Minibinder variants against a glutamyl-tRNA reductase dimerisation domain protein

The target is a tetrapyrrole biosynthesis glutamyl-tRNA reductase dimerisation domain-containing protein from Candidatus Giovannonibacteria, possibly a single domain of it. Its site is mostly helical, with hydrophobic side chains bordered by polar and acidic ones. All structures and binding effects described here are computational predictions, not measurements.

Target sequence: MENNKNKLIEFLKIEKLPAKEREEILEKAEKRLNQVLINVIVENISDEDAIKIKKAMDGSDLRNIEEITAEITSKVPGLANKIEIAITEEMARFRTALNG

Starting binder, 80 residues in three helices: NEALERAKLVSFLISLMQSLAEAVKESKSPEMKQIMVAMVKSLARKALSNIEKIKDDMDPKILEEMREKISSTVSEAEAN

The predicted pose of the binder on its target:
């Protein structure tokens, strides 16, 4: 089991659950965290920049998707910190829902 | 075109991995760094799974570039 995955299990306080239940919870956590990541990015870019990303996604130029998204996200002040905060808050909410 | 749509998903996943790797680098919390690295690896597995499904339908040079970017992003996240 990965050290990083074990840390997520420890954060959620699900070490004592059966392995099957832990994996199901981890899958749900991963899906929620992916959505949180997307939401943080979308909430912190302009409507104009969101349209640029949408246009890139509608096209067929695969490198353009990566390049446009990186350019746009690099302009957001403190995005890395906002991502960490949003992930921490979501995982804390998820932990509370699981335990109590 | 299913192959193209999967490739677009991979490109988008790589972008998410890169944003998250930057968050790992800047984080001051060892615990949160570990959790975010787990997320980077989860996105990498999803991206690589999609690449495998389209390996016969796409230019091998494009796929190799994607694999290299996935690998380097994971390595960057783990190093921080």
């Amino acid at each position: 089991m990965e050290n990083n995955k074990n840390k997520l299990i420890e954060f959620l306080k699900i070490e004592k659950l059966p392995a099957k239940e832990r994996e199901e919870i981890l899958e749900k956590a991963e899906k929620r965290l992916n959505q949180v990541l997307i939401n943080v990015i979308v909430e912190n870019i302009s409507d104009e920049d969101a349209i640029k990303i949408k246009k890139a996604m509608d096209g067929s130029d695969l490198r353009n998707i990566e390049e446009i998204t990186a350019e746009i996200t690099s302009k957001v002040p403190g995005l890395a910190n906002k991502i960490e905060i949003a992930i921490t808050e979501e995982m804390a909410r998820f932990r509370t829902a699981l335990n109590g | 075109n299913e192959a193209l749509e999967r490739a677009k998903l991979v490109s988008f996943l790589i972008s998410l991995m890169q944003s998250l790797a930057e968050a790992v680098k800047e984080s001051k919390s060892p615990e949160m760094k570990q959790i975010m690295v787990a997320m980077v690896k989860s996105l990498a597995r999803k991206a690589l799974s999609n690449i495998e499904k389209i390996k016969d339908d796409m230019d091998p040079k494009i796929l190799e570039e994607m694999r290299e970017k996935i690998s380097s992003t994971v390595s960057e996240a783990e190093a921080n």

Mutations are always in the binder. Each variant is made from, and compared with, the best design so far, called the parent.

1. With A38V and V40I, the binder is predicted to bind about as well as before. On helix 2, V38 keeps the alanine's contact with target N4 and also reaches target L8, while position 40 has no steady contact in either form. The starting design remains the parent.

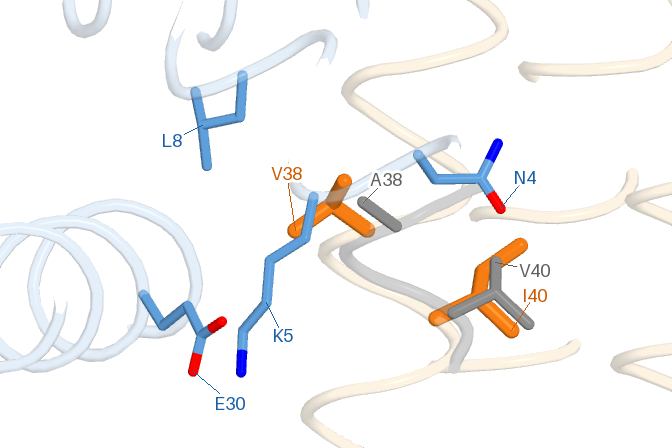
A38V and V40I near target N4, K5, L8 and E30, with old side chains gray, new ones orange and target residues blue. The close-ups each come from a single predicted structure, whose polar contacts are dashed; the text goes by what most predictions agree on, which may be fewer bonds.

2. With A23M and S29K, the modelled binder holds the target far less firmly. A23 on helix 1 rests against target A80 and I83, and methionine adds target L79, while K29 in the loop loses the serine's faint contact with target E84. Crowding at position 23 is a possible cause, though not isolated here.

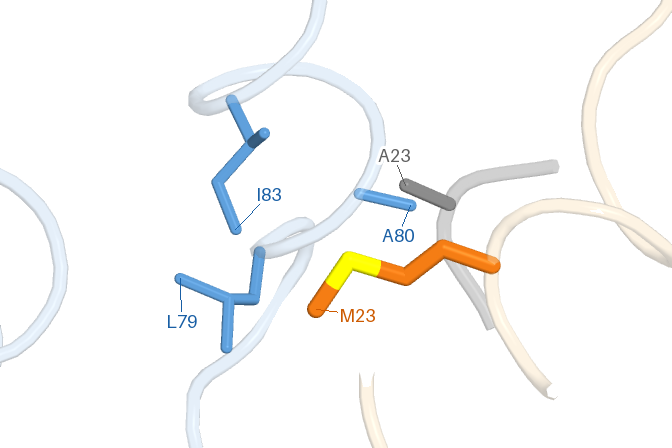
A23M with target L79, A80 and I83.

3. With E31L and Q34N in place, predicted engagement is worse than the parent's. Both helix 2 positions keep their partners: L31 lies against target F11, and N34 retains target N4 and K7 while adding a hydrogen bond to target N3. Binder I14 loses target E66, but the contacts offer no clear explanation.

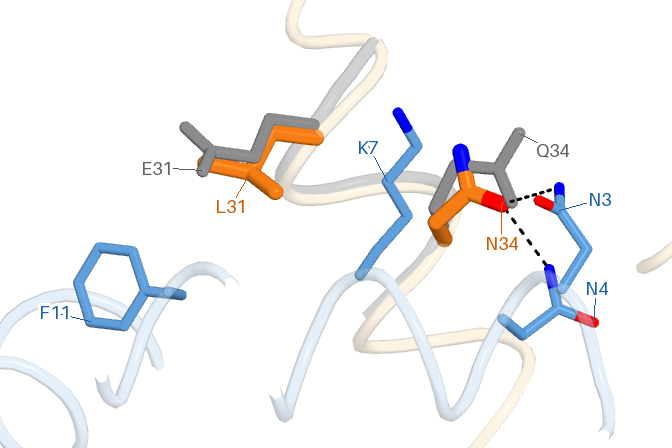
Q34N and E31L with target N3, N4, K7 and F11.

4. For predicted binding, the combination of E65K and K69L is strongly detrimental. On helix 3 of the parent, E65 forms a salt bridge with target R63, and K69 with target E66. K65 instead puts like charges together, and L69 touches target E66 without balancing its charge. Losing both bridges probably accounts for the drop.

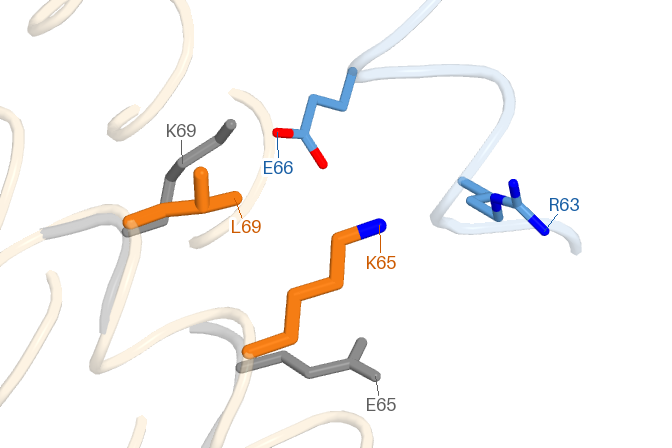
K69L and E65K with target R63 and E66.

5. Together, S29D and K69E are computed to be very unfavorable for binding. D29 sits near target E84 and E69 near target E66, replacing a faint contact and a salt bridge with likely repulsion. Binder E65 also loses its bridge to target R63.

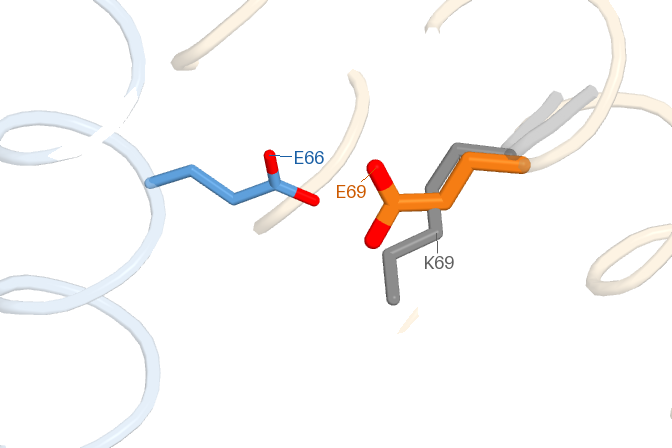
K69E with target E66.

6. For K8W and A23L, the prediction is strongly unfavorable. The variant cannot be placed reliably on the target, so its contacts are unknown. In the parent, K8 on helix 1 hydrogen-bonds to the backbone of target M57 and G59 and lies along target L62 and I65. Tryptophan may not fit there, leucine may crowd position 23, or both.

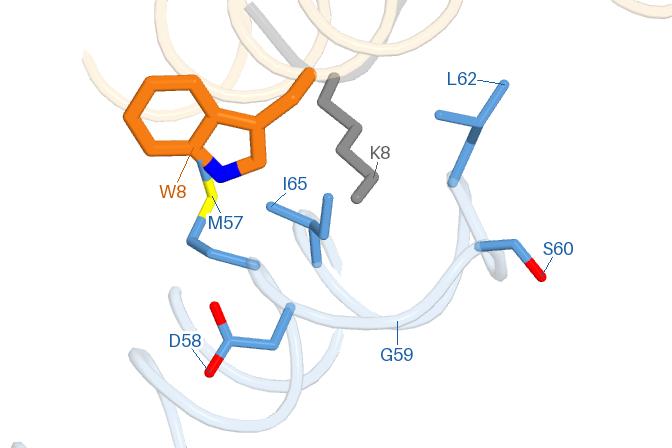
K8W, laid onto the parent's pose, with target M57, D58, G59, S60, L62 and I65.

7. With S19I and S29N, the binder ends up binding better in the model. S19 on helix 1 only grazes the target, whereas I19 settles against target I41 and T73, and binder L20 gains target L37. N29 stays marginal to target E84. Better hydrophobic filling plausibly outweighs the hydrogen bonds lost by binder S11 and Q18. This variant becomes the parent.

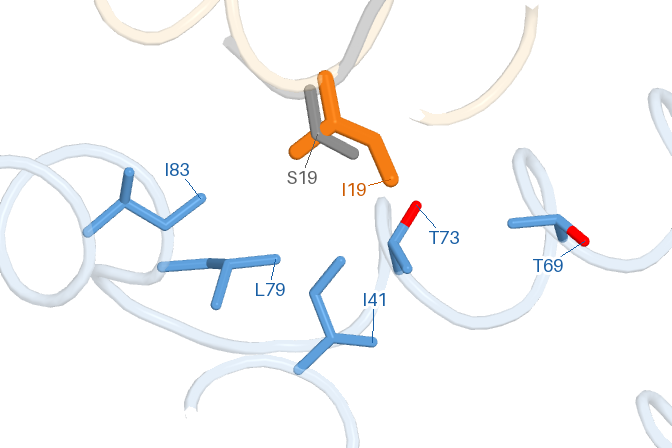
S19I with target I41, T69, T73, L79 and I83.

8. With A23G and E26N, the binder is expected to hold the target less firmly. Both helix 1 positions go from resting on target A80 to scarcely reaching it. Glycine removes the contacting methyl group and tends to destabilize helices, and either effect could contribute.

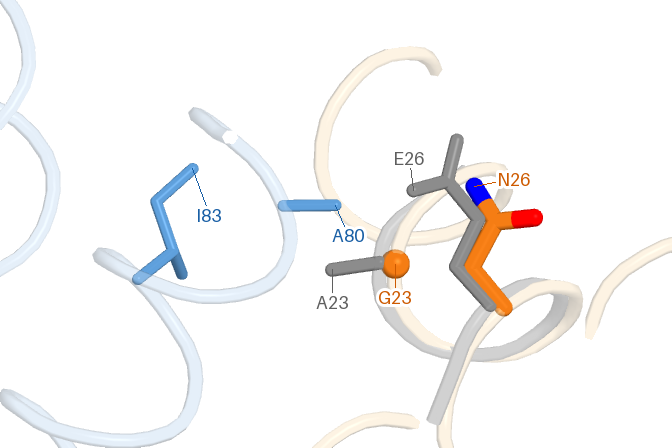
A23G and E26N with target A80 and I83.

9. With A7K and A23R in place, modelled engagement is far worse, and no dependable binding pose emerges. The parent's A7 and A23 lie against target L62 and A80, respectively. Long, charged side chains probably suit these close nonpolar contacts poorly, although their effects cannot be separated.

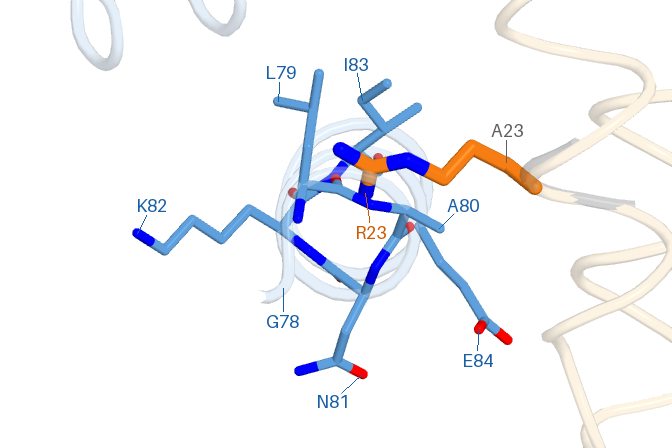
A23R, laid onto the parent's pose, with target residues G78 through E84.

10. For predicted binding, L16I with E65R is neutral. I16 on helix 1 keeps target L37 but loses target I38. R65 gives up the salt bridge to target R63, now a like-charged neighbor, and forms one with target E66. This exchange may offset the loss, or K69 may have been the more important residue in variant 4. The parent is retained.

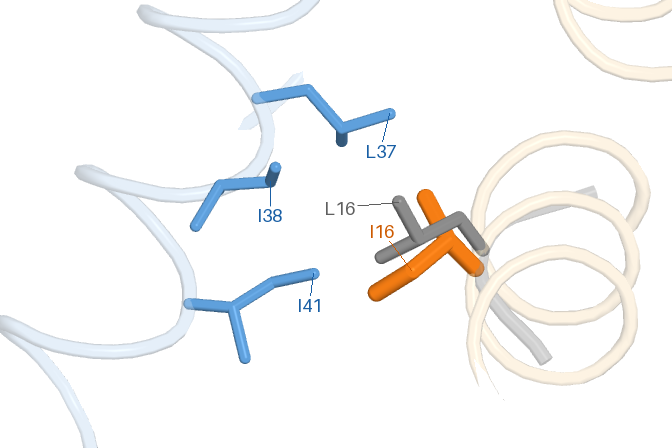
L16I with target L37, I38 and I41.

11. K8H and I19W are together predicted to be very unfavorable. H8 preserves the backbone hydrogen bonds but loses target I65, and binder L4 leaves target S60. W19 keeps target I41 and T73, adding target T69 and a hydrogen bond to T73. The rings may be too bulky or rigid, but the contacts do not show which is responsible.

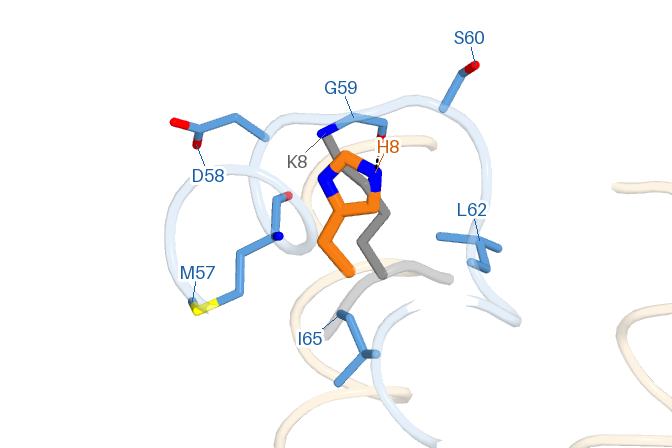
K8H with target M57, D58, G59, S60, L62 and I65.

12. For V37P and E78D, the computed effect is strongly unfavorable. P37 still touches target N4, and position 78 on helix 3 remains peripheral. However, binder Q34 and K41 both lose their hydrogen bonds to target N4, consistent with proline distorting helix 2.

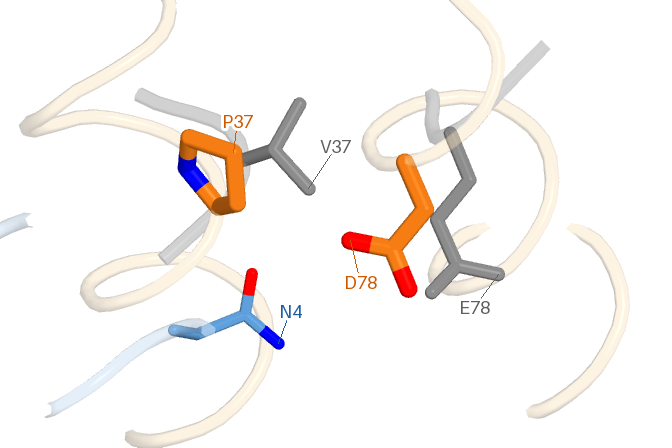
V37P and E78D with target N4.

13. With E26N and L43Q, predicted binding ends up about the same. N26 keeps contact with target A80, and Q43 on helix 2 turns a faint contact into a hydrogen bond with target N34. Unless Q43 masks a cost of N26, this points to A23G as the liability in variant 8. Neither mutation is kept.

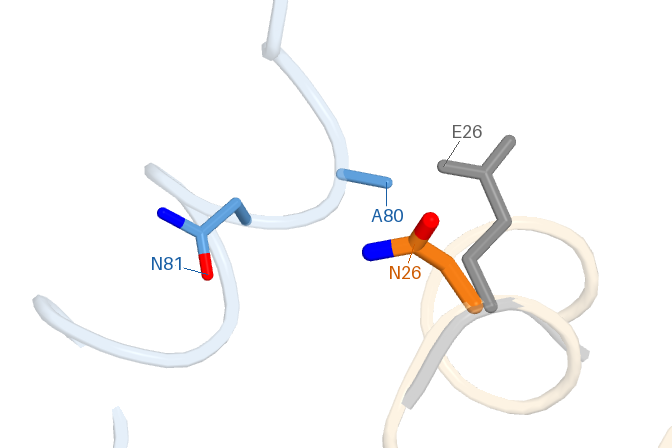
E26N with target A80 and N81.

14. With Q18R and E22Q, the modelled binder holds the target more firmly. Q18 on helix 1 has no steady contact in the parent, whereas R18 forms a salt bridge with target E66. Position 22 only brushes target A80 before and after. The new charge pair is the likelier contributor, although removing an acid may also help. This variant becomes the parent.

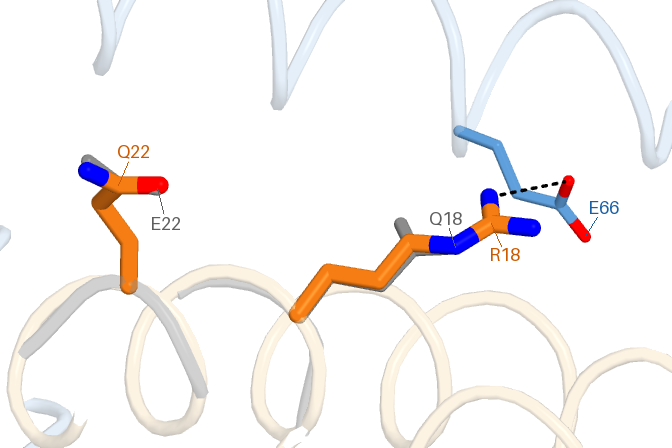
Q18R and E22Q with target E66.

15. With L16M and N29S in place, the target is predicted to be engaged as well as by the parent. M16 keeps target L37 and trades target I38 for I41, staying on the same hydrophobic patch. Restoring S29 leaves the slight contact with target E84 unchanged, suggesting that I19 supplied the gain in variant 7. The parent stands.

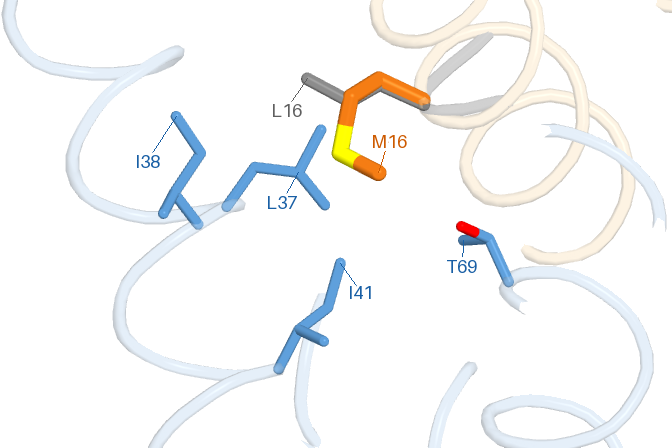
L16M with target L37, I38, I41 and T69.

16. For computed binding, S11A with A38V is neutral. On helix 1, A11 keeps target I65 and exchanges target E66 for L62. V38 adds target E30 to its contact with N4, while binder I19 loses target I41. These small shifts appear to balance, and neither mutation is carried forward.

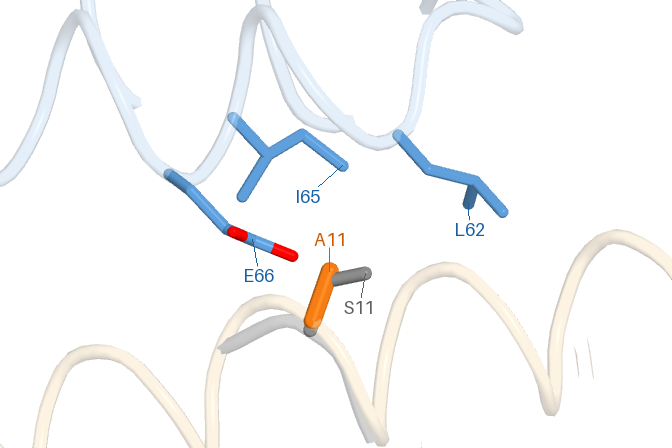
S11A with target L62, I65 and E66.

17. K8R and S11A are together predicted to be neutral. R8 retains the backbone hydrogen bonds to target M57 and G59 and adds one to target D58, though it loses target L62. A11 touches only target I65. Arginine, long and positively charged like lysine, seems an adequate substitute, but the parent is kept.

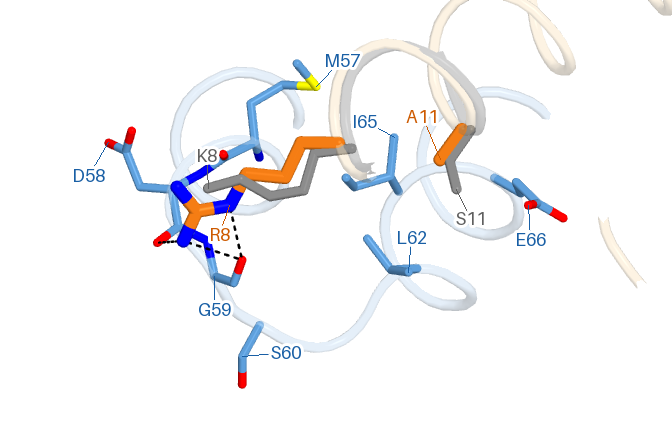
K8R and S11A with target M57, D58, G59, S60, L62, I65 and E66.

The best design is variant 14, which carries Q18R, S19I, E22Q and S29N. It is predicted to bind far better than the starting design, with a confidently modelled interface.

Final binder: NEALERAKLVSFLISLMRILAQAVKESKNPEMKQIMVAMVKSLARKALSNIEKIKDDMDPKILEEMREKISSTVSEAEAN

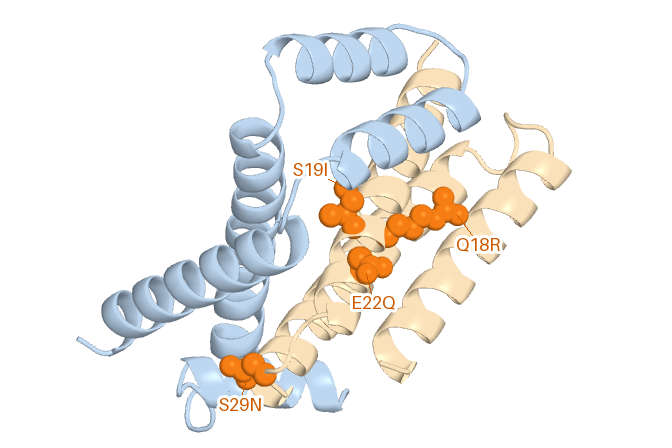
The final complex, with the target pale blue, the binder pale orange and side chains that differ from the start as orange spheres.

For this target, the predictions favor a hydrophobic center of moderately sized side chains. Binder I19 covers target I41 and T73, and position 16 meets target L37 with leucine, isoleucine or methionine. Binder F12, M32, I35, M36 and M39, none of which was varied, extend the nonpolar contact to target M57, I87, L8, F11 and L33. Alanine is preferred at position 23, against target A80, since every variant with a larger residue or glycine there fares worse, though always alongside a second mutation.

Around this center, the predictions favor positive charge facing target acids, with binder R18 and K69 at target E66 and binder R45 at target E2 and E30. They also favor lysine or arginine at position 8 to bond with the target's M57 and G59 backbone, and an intact helix 2 presenting Q34 and K41 to target N4. Judging from paired mutations, the changes to avoid are acids facing target E66 or E84, aromatic rings at positions 8 and 19, long charged side chains at 7 and 23, and proline within helix 2.